Interviewer: The target is a phosphoesterase from Lactobacillales, possibly a single domain of it, and the binder is a 78-residue minibinder.

Target sequence: MNYLVISDNHGDQAILQTVFDAFSHRVDAIFHCGDSETTRDNPVFDNVIAVEGNNDPRGAFPDDVVQKVGDETVFMTHGDLYGVSMGLTHLSLKAQEVGATLTFFGHTHQLGAEFEAGCLYLNPGSISLPRGQYAPIGGTFAIVTTTPDNIAVTYYDRKLNQLPDLQQKFTR

Starting binder: DLREDFVNDDKHLDKLQSLARAARAGDEEAGDILEDFVDDLLGRGATPAQREKVERLAAQPGLSKEELRRRLEAIFAE

In silico complex, binder last:
């Protein structure tokens, strides 16, 4: 299964359309982790599972999503409600409570993935306003590829090029 | 739950003070991280005045963790 994960475009709708047009036929689901600065009525989100971020209008999207896709249970939240800038402790407690096998979040604009206690925790970075160690790349998004025994995270830049040096792979 | 876990963990208080100190010294990345840290702590209903109080408090020199904790709890009660 392939899961497209994108976040924190902060009103840059054109980049979302570009990414979705290019990848919609190649992925099984599309997840947006929040701070889109729009609402559910925007057609760019018609086939996108999305959550509300702290910079979105109140009521724009659900605060949290728990969605089964294939054999995975996906928990998604923007991250601020779980204090992810301070660490992943509260996020991981919620993920474990709902039985998540994949957890997607954003908010910090810092890409990264870790696998802990049977769950992937992925921040795809900001597609528009990246921060941290990998900010010089410019904006990013991710594709998660799952098999029964493996999870691979592949990052892409705004030009839709793979970033192979950043790929992360986990055996489960 | 998040606020209580925050103020009762010296590592979080150390990080808050360290970020505030670095931001005052002109570290723009530390300033961005501090903003997120403070917003997470105060929540989506926070006012600009509340954010300023926490940031100013965290930057105060010579403030013990016990006194920082006490003053943060007072801001949370507002």
């Amino acid at each position: 299964m392939n899961y497209l994960v994108i976040s924190d475009n902060h009103g840059d709708q054109a980049i979302l359309q570009t990414v979705f047009d290019a990848f919609s036929h190649r992925v099984d689901a599309i997840f947006h982790c929040g701070d889109s600065e729009t609402t559910r009525d925007n057609p760019v989100f018609d086939n996108v599972i999305a959550v509300e971020g702290n910079n979105d209008p109140r009521g724009a999207f659900p605060d949290d999503v728990v969605q089964k896709v294939g054999d995975e249970t996906v928990f998604m939240t923007h991250g601020d409600l779980y204090g992810v800038s301070m660490g992943l402790t509260h996020l991981s407690l919620k993920a474990q409570e709902v039985g998540a096998t994949l957890t997607f979040f954003g908010h910090t604009h810092q890409l990264g993935a870790e696998f802990e206690a049977g769950c992937l925790y992925l921040n795809p970075g900001s597609i528009s306003l990246p921060r941290g160690q990998y900010a010089p790349i410019g904006g990013t998004f991710a594709i998660v590829t799952t098999t029964p025994d493996n999870i691979a995270v592949t990052y892409y830049d705004r030009k839709l090029n793979q970033l192979p040096d950043l790929q992360q792979k986990f055996t489960r | 739950d998040l606020r209580e876990d925050f103020v009762n963990d010296d590592k979080h208080l150390d990080k808050l003070q360290s970020l505030a100190r670095a931001a005052r010294a002109g570290d723009e990345e530390a300033g961005d991280i501090l903003e997120d840290f403070v917003d997470d702590l105060l929540g989506r209903g926070a006012t600009p005045a509340q954010r300023e109080k926490v940031e100013r408090l965290a930057a105060q020199p010579g403030l013990s963790k016990e006194e920082l904790r006490r003053r943060l709890e007072a801001i949370f009660a507002e």

What is the site like?

Designer: It is mostly loops. The target offers an acidic cluster of Glu52, Asp63 and Asp80, helical positions including Ser85, Met86 and His90, and loops carrying His107 to Gln110 and Arg131. All structures and outcomes here are computed, and would need experiments to confirm them.

Interviewer: The first mutant changes the binder by Asp32→Glu and Arg44→Tyr. Asp32, in helix 3, grazes target Arg131. Arg44, in a loop, forms salt bridges with all three clustered acids and a hydrogen bond to the backbone of target Glu52. Would you expect these mutations to destabilise the complex?

Designer: Yes, probably severely. No reliable binding pose emerges. Tyrosine cannot supply the positive charge those acids presumably need, though the two mutations aren't separated.

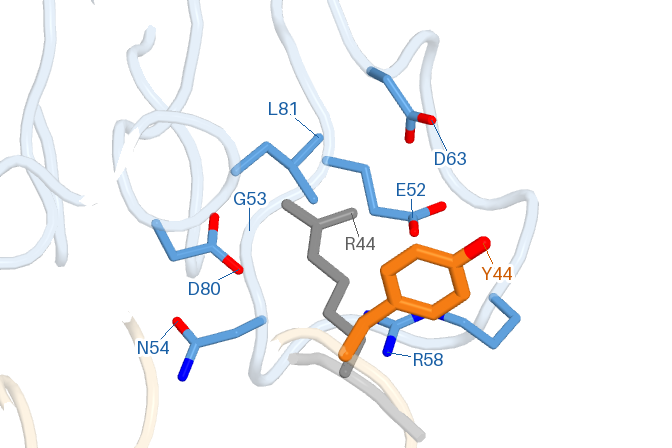
Arg44→Tyr laid onto the earlier pose, with the old side chain gray, the new one orange, and target residues including Glu52, Asp63 and Asp80 blue. These views use one predicted model apiece and draw its polar contacts as dashes; some don't hold up in repeat predictions, and the text doesn't count them.

Interviewer: Next, Arg44→Glu comes with Asp40→Leu. Asp40, in helix 3, hydrogen-bonds to target His107 and to both the side chain and backbone of target Ser85. Would the pair be expected to raise or lower binding?

Designer: Lower it sharply, most likely. The binder can't be placed with confidence. I infer that glutamate repels the acidic cluster, while leucine's side chain can make none of those hydrogen bonds.

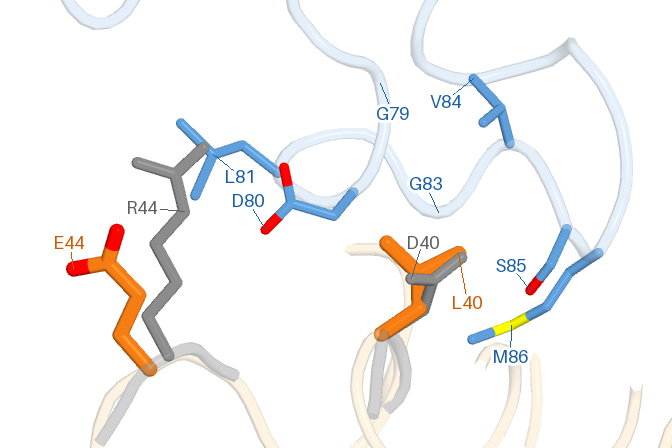
Arg44→Glu and Asp40→Leu laid onto the earlier pose, with target Asp80, Ser85 and Met86.

Interviewer: Take Leu2→Ile, Asp36→Asn and Asp39→Leu. Leu2, in helix 1, rests against target Gly83 and His90. In helix 3, Asp36 forms a salt bridge with target Arg131, and Asp39 skims target Asn54. Keep, cut or indifferent?

Designer: Indifferent; predicted binding is about flat, so the starting design stays. Ile2 meets target Tyr82 and His90, Asn36 target His107, and Leu39 target Asn54. The new packing may offset the lost salt bridge.

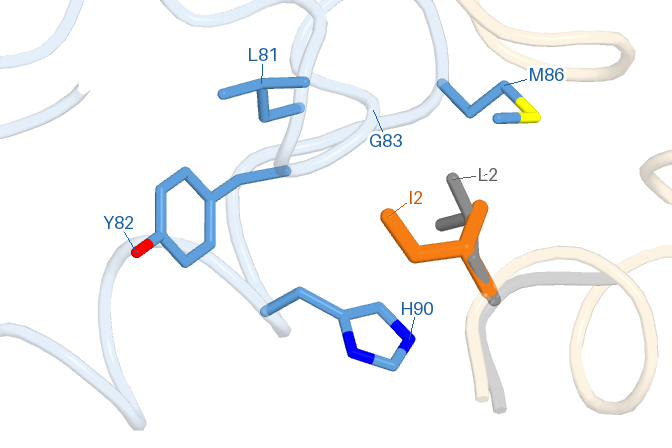
Leu2→Ile beside target Tyr82, Gly83 and His90.

Interviewer: Now Asp36→Asn is paired with Glu29→Lys, at a helix 3 position with no lasting target contact. Is the target predicted to be bound less tightly?

Designer: No, about equally tightly in the model, and neither is kept. Asn36 hydrogen-bonds to target Ser85, His107 and Arg131, and binder Asp32 and Glu35 gain salt bridges to that arginine, while binder Asp40 loses its packing against target Asp80. It looks like an even trade.

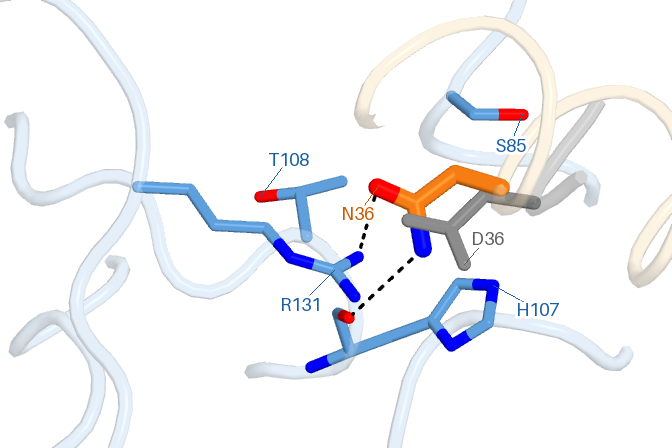
Asp36→Asn among target Ser85, His107 and Arg131.

Interviewer: Consider Leu2→Tyr with Phe37→Leu. Leu2 lies on target Gly83 and His90, and Phe37, in helix 3, on target Ser85 and Met86. Is this mutant worth pursuing?

Designer: No, it is predicted to bind worse. Tyr2 keeps leucine's partners and adds target Met86, while Leu37 holds only that methionine. The contacts don't clearly explain the decline or say which mutation causes it.

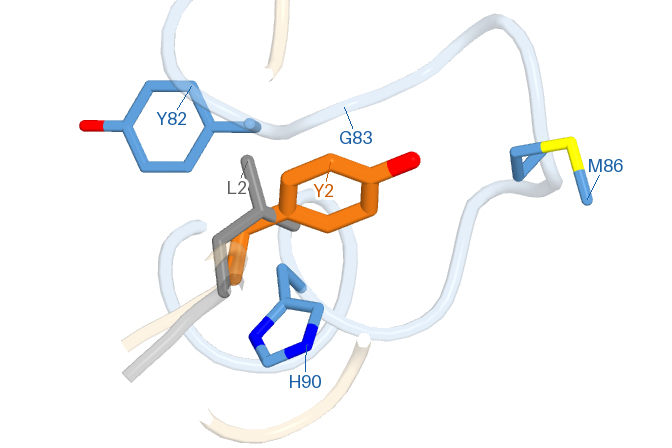
Leu2→Tyr near target Gly83, Met86 and His90.

Interviewer: What about Lys15→Gly, Glu29→Ile and Asp40→Gln? Only Asp40 has steady contacts, including its bonds to target Ser85 and His107. Would the complex be destabilised?

Designer: Yes, probably greatly, and no trustworthy pose remains. Glutamine is longer and uncharged, so it may fit that network poorly. Glycine could also loosen the binder's helix 2.

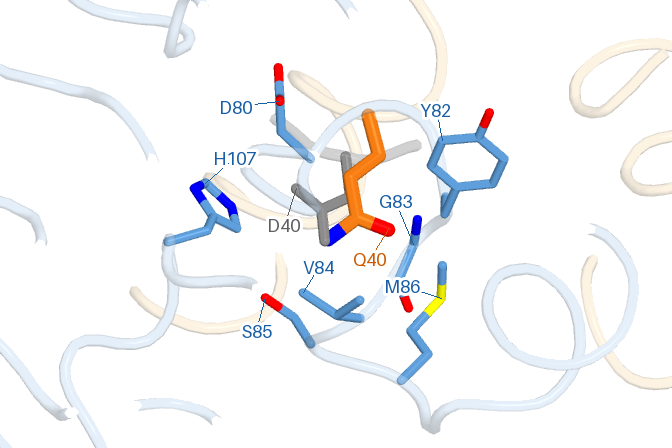
Asp40→Gln with target Asp80, Ser85 and His107.

Interviewer: Another mutant makes Asp40→Pro along with Phe6→Met. Phe6, in helix 1, leans on target Met86. Should predicted binding rise or fall against the best design so far?

Designer: It should fall steeply, with no dependable pose predicted. Proline removes the hydrogen-bonding carboxylate and may distort helix 3. The effect of Met6 can't be separated out.

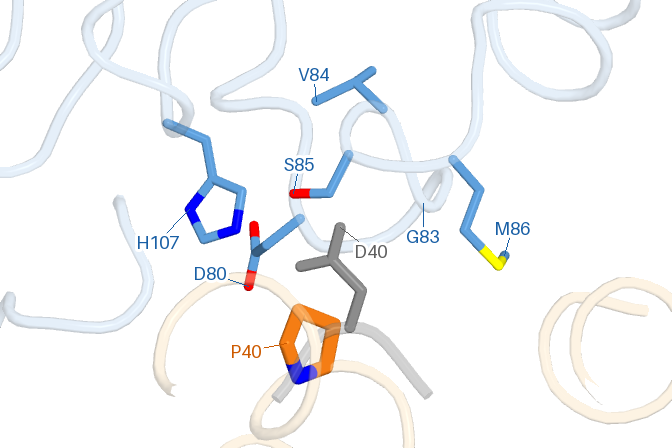
Asp40→Pro beside target Gly83, Ser85 and His107.

Interviewer: Give me a call on Glu29→Asp with Leu41→Val. Glu29 has no regular partner, and Leu41, in helix 3, sits against target Met86.

Designer: Indifferent; computed binding hardly moves, so neither carries forward. Asp29 stays unengaged, Val41 still reaches target Met86, and binder His12 now packs there too. A smaller hydrophobic residue seems tolerated.

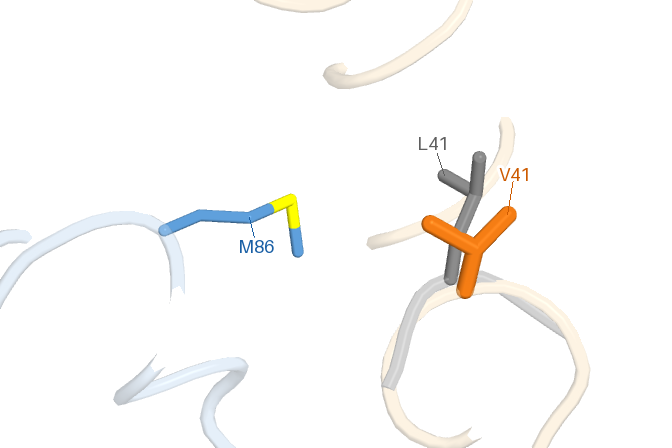
Leu41→Val next to target Met86.

Interviewer: Phe6→Leu, Asp36→Ala and Arg44→Asn replace partners of target Met86, Arg131 and the acidic cluster, respectively. Do you expect the target to be held less tightly?

Designer: Yes, far less tightly by prediction, with too uncertain a pose to read contacts. Losing the charge of Arg44 is my main suspect, although three things change at once.

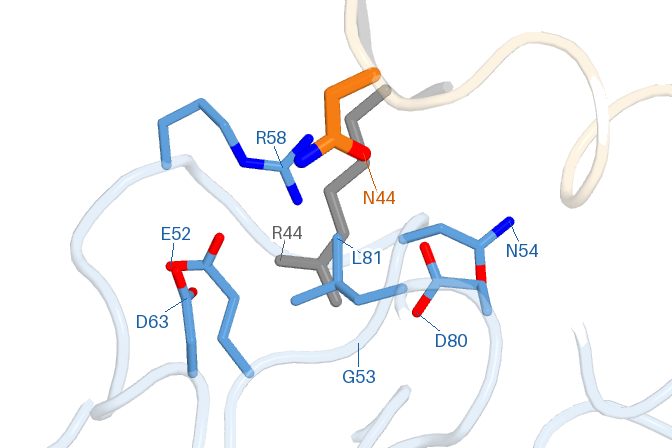
Arg44→Asn laid onto the earlier pose, among target Glu52, Asp63 and Asp80.

Interviewer: Phe37→Lys alters a contact with target Ser85 and Met86, and Arg44→Gln alters the partner of the target's acids. Is that combination worth pursuing?

Designer: No, it is expected to bind far worse, and it finds no convincing pose. Glutamine can hydrogen-bond but cannot form salt bridges, and a charged lysine probably suits the target's methionine poorly.

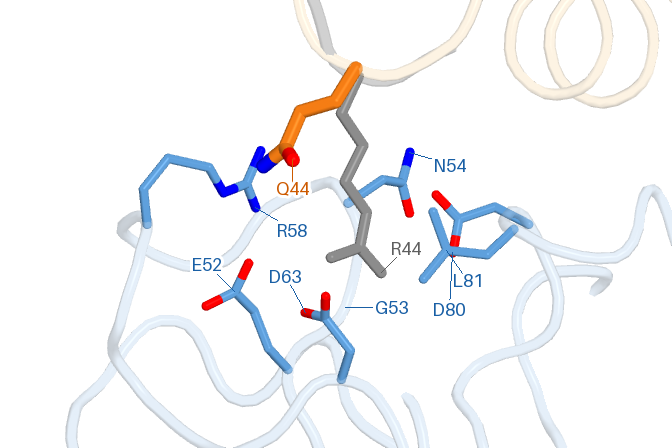
Arg44→Gln laid onto the earlier pose, near target Glu52, Asp63 and Asp80.

Interviewer: Then there is Asp32→Thr, at the light contact with target Arg131, plus Asp40→Asn, at the bonds to target Ser85 and His107. Would you expect a less stable complex?

Designer: Yes, likely much less stable, with no settled pose. Asparagine is nearly aspartate's shape, so position 40 may need the charge, or two oxygens that accept hydrogen bonds. Thr32 could contribute too.

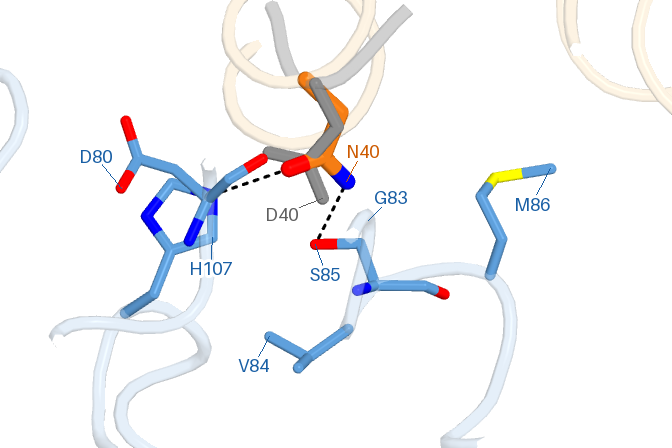
Asp40→Asn among target Asp80, Ser85 and His107.

Interviewer: Now His12→Leu joins Asp36→Asn. His12, in helix 2, brushes target Met86, and Asp36 pairs with target Arg131. Is this predicted to raise or lower binding?

Designer: Raise it, most likely, making this the best design so far. Asn36 packs against target His107 and hydrogen-bonds to target Arg131, which gains salt bridges from binder Asp32 and Glu35. Earlier mutants with Asn36 were flat, which hints that the hydrophobic Leu12 helps, but its contact with target Met86 remains too faint to explain the gain.

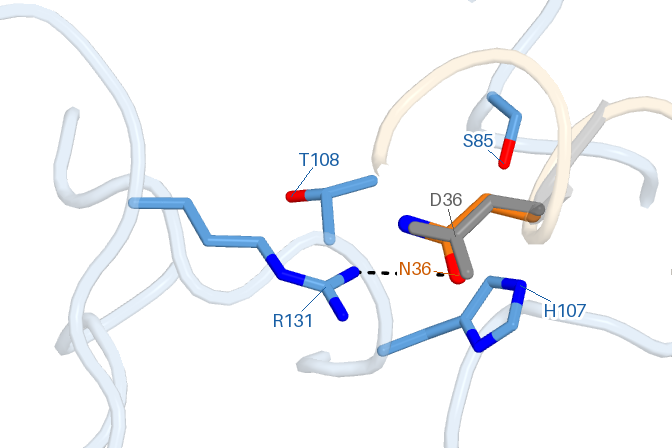
Asp36→Asn beside target His107, Thr108 and Arg131.

Interviewer: On that design, take Lys15→Glu and Asn36→Arg. Lys15 just reaches target Ser85, and Asn36 engages target His107 and Arg131. Keep, cut or indifferent?

Designer: Cut; predicted binding worsens. Glu15 has no steady contact, and Arg36 puts a positive charge near target Arg131, so repulsion is plausible. Binder Glu35 also loses its salt bridge, and binder Arg44 its contact with target Gly53.

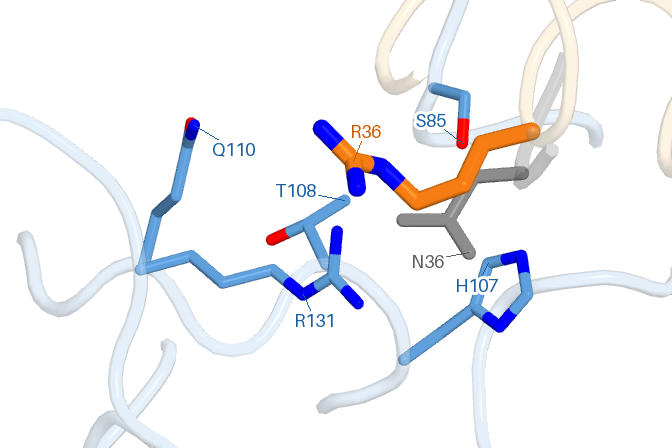
Asn36→Arg with target His107, Gln110 and Arg131.

Interviewer: Phe6→Tyr changes a partner of target Met86, and comes with Asp40→Asn, at target Ser85 and His107. Is binding expected to be looser?

Designer: Yes, much looser in the model, which offers no credible pose. Both mutants containing Asn40 fare badly with different companions, which points to the lost carboxylate.

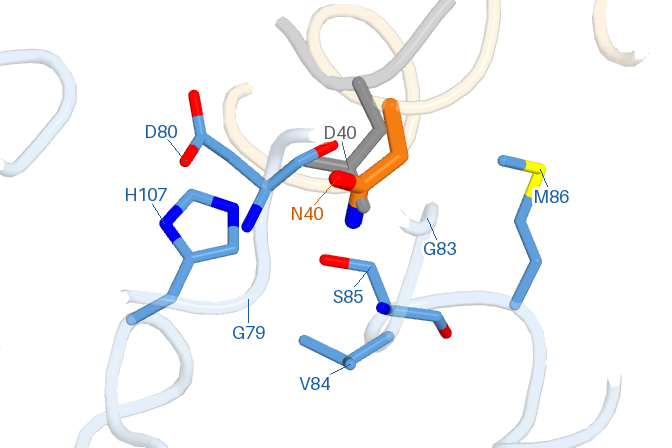
Asp40→Asn laid onto the earlier pose, near target Ser85, Met86 and His107.

Interviewer: How about Asp1→Ser with Asp32→Phe? Asp1, at the binder's tip, grazes target His90, and Asp32 now packs and pairs with target Arg131. Is it worth pursuing?

Designer: Yes, it is predicted to bind better, and both are kept. Ser1 still only grazes, while Phe32 lies against target Thr108, His109 and Arg131. Binder Glu29 and Asn36 gain hydrogen bonds to the backbones of target Gly132 and His107, respectively, though binder Glu35 and Asn36 lose their bonds to target Arg131. The ring's broad packing may outweigh those losses.

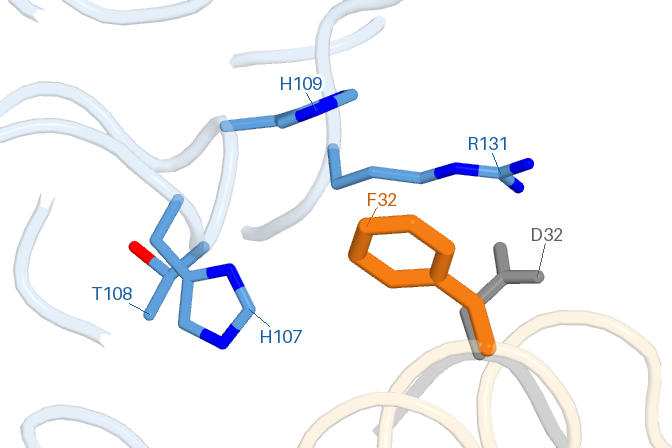
Asp32→Phe beside target Thr108, His109 and Arg131.

Interviewer: Take Asp10→Glu in helix 2, with Gly31→Ala and Phe37→Met in helix 3. Only Phe37 steadily touches the target, at Ser85 and Met86. Would these destabilise the complex?

Designer: No, it is likely stabilised, and all three are kept. Met37 touches only target Met86, and the other two remain unengaged, so contacts don't explain the gain. Alanine may steady the helix, or flexible methionine may fit better. Leu37 also lost target Ser85, so that loss alone seems not to decide the outcome.

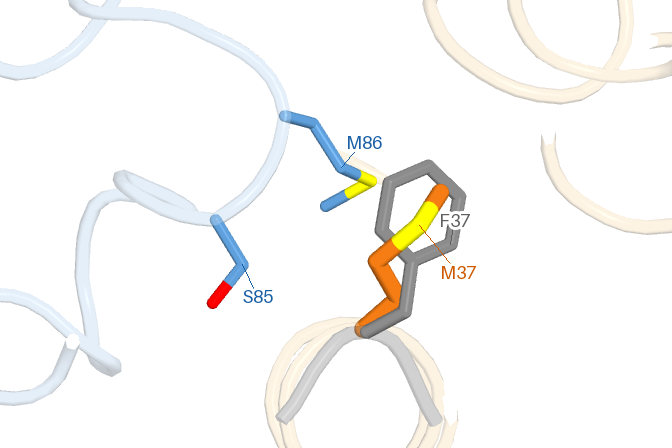
Phe37→Met near target Ser85 and Met86.

Interviewer: Which design comes out best overall?

Designer: That last one, predicted to bind far better than the start. It carries Asp1→Ser, Asp10→Glu, His12→Leu, Gly31→Ala, Asp32→Phe, Asp36→Asn and Phe37→Met.

Final binder: SLREDFVNDEKLLDKLQSLARAARAGDEEAAFILENMVDDLLGRGATPAQREKVERLAAQPGLSKEELRRRLEAIFAE

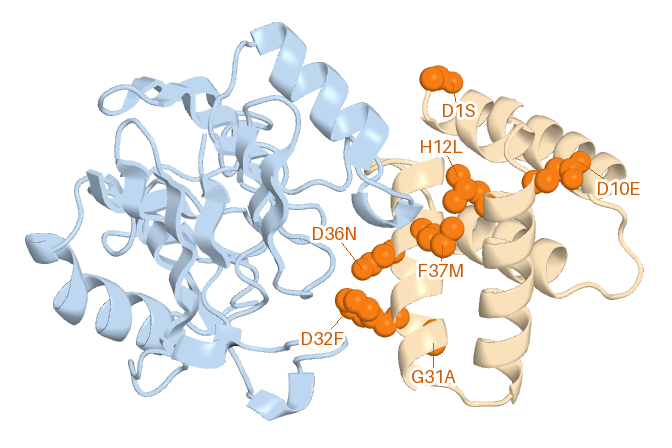
The whole final complex, with the target pale blue, the binder pale orange, and side chains that differ from the start as orange spheres.

Interviewer: So what does this target want from a binder?

Designer: The predictions favor two charged anchors on the binder: Arg44 facing target Glu52, Asp63 and Asp80, and Asp40 hydrogen-bonding to target Ser85 and His107. Every mutant replacing either fares far worse, though each carries other mutations too.

They also favor hydrophobic side chains at binder positions 6, 12, 37 and 41 around target Met86, with binder Leu2 and Asp5 engaging target His90. Along helix 3, they favor an aromatic ring at 32 against target Thr108, His109 and Arg131, and a neutral polar residue at 36 beside target His107, while binder Glu29 can pair with target Arg131.

They argue against changing either anchor, even conservatively, and against a positive charge at binder position 36. Since the predicted gains come from grouped mutations, each residue's share remains an inference.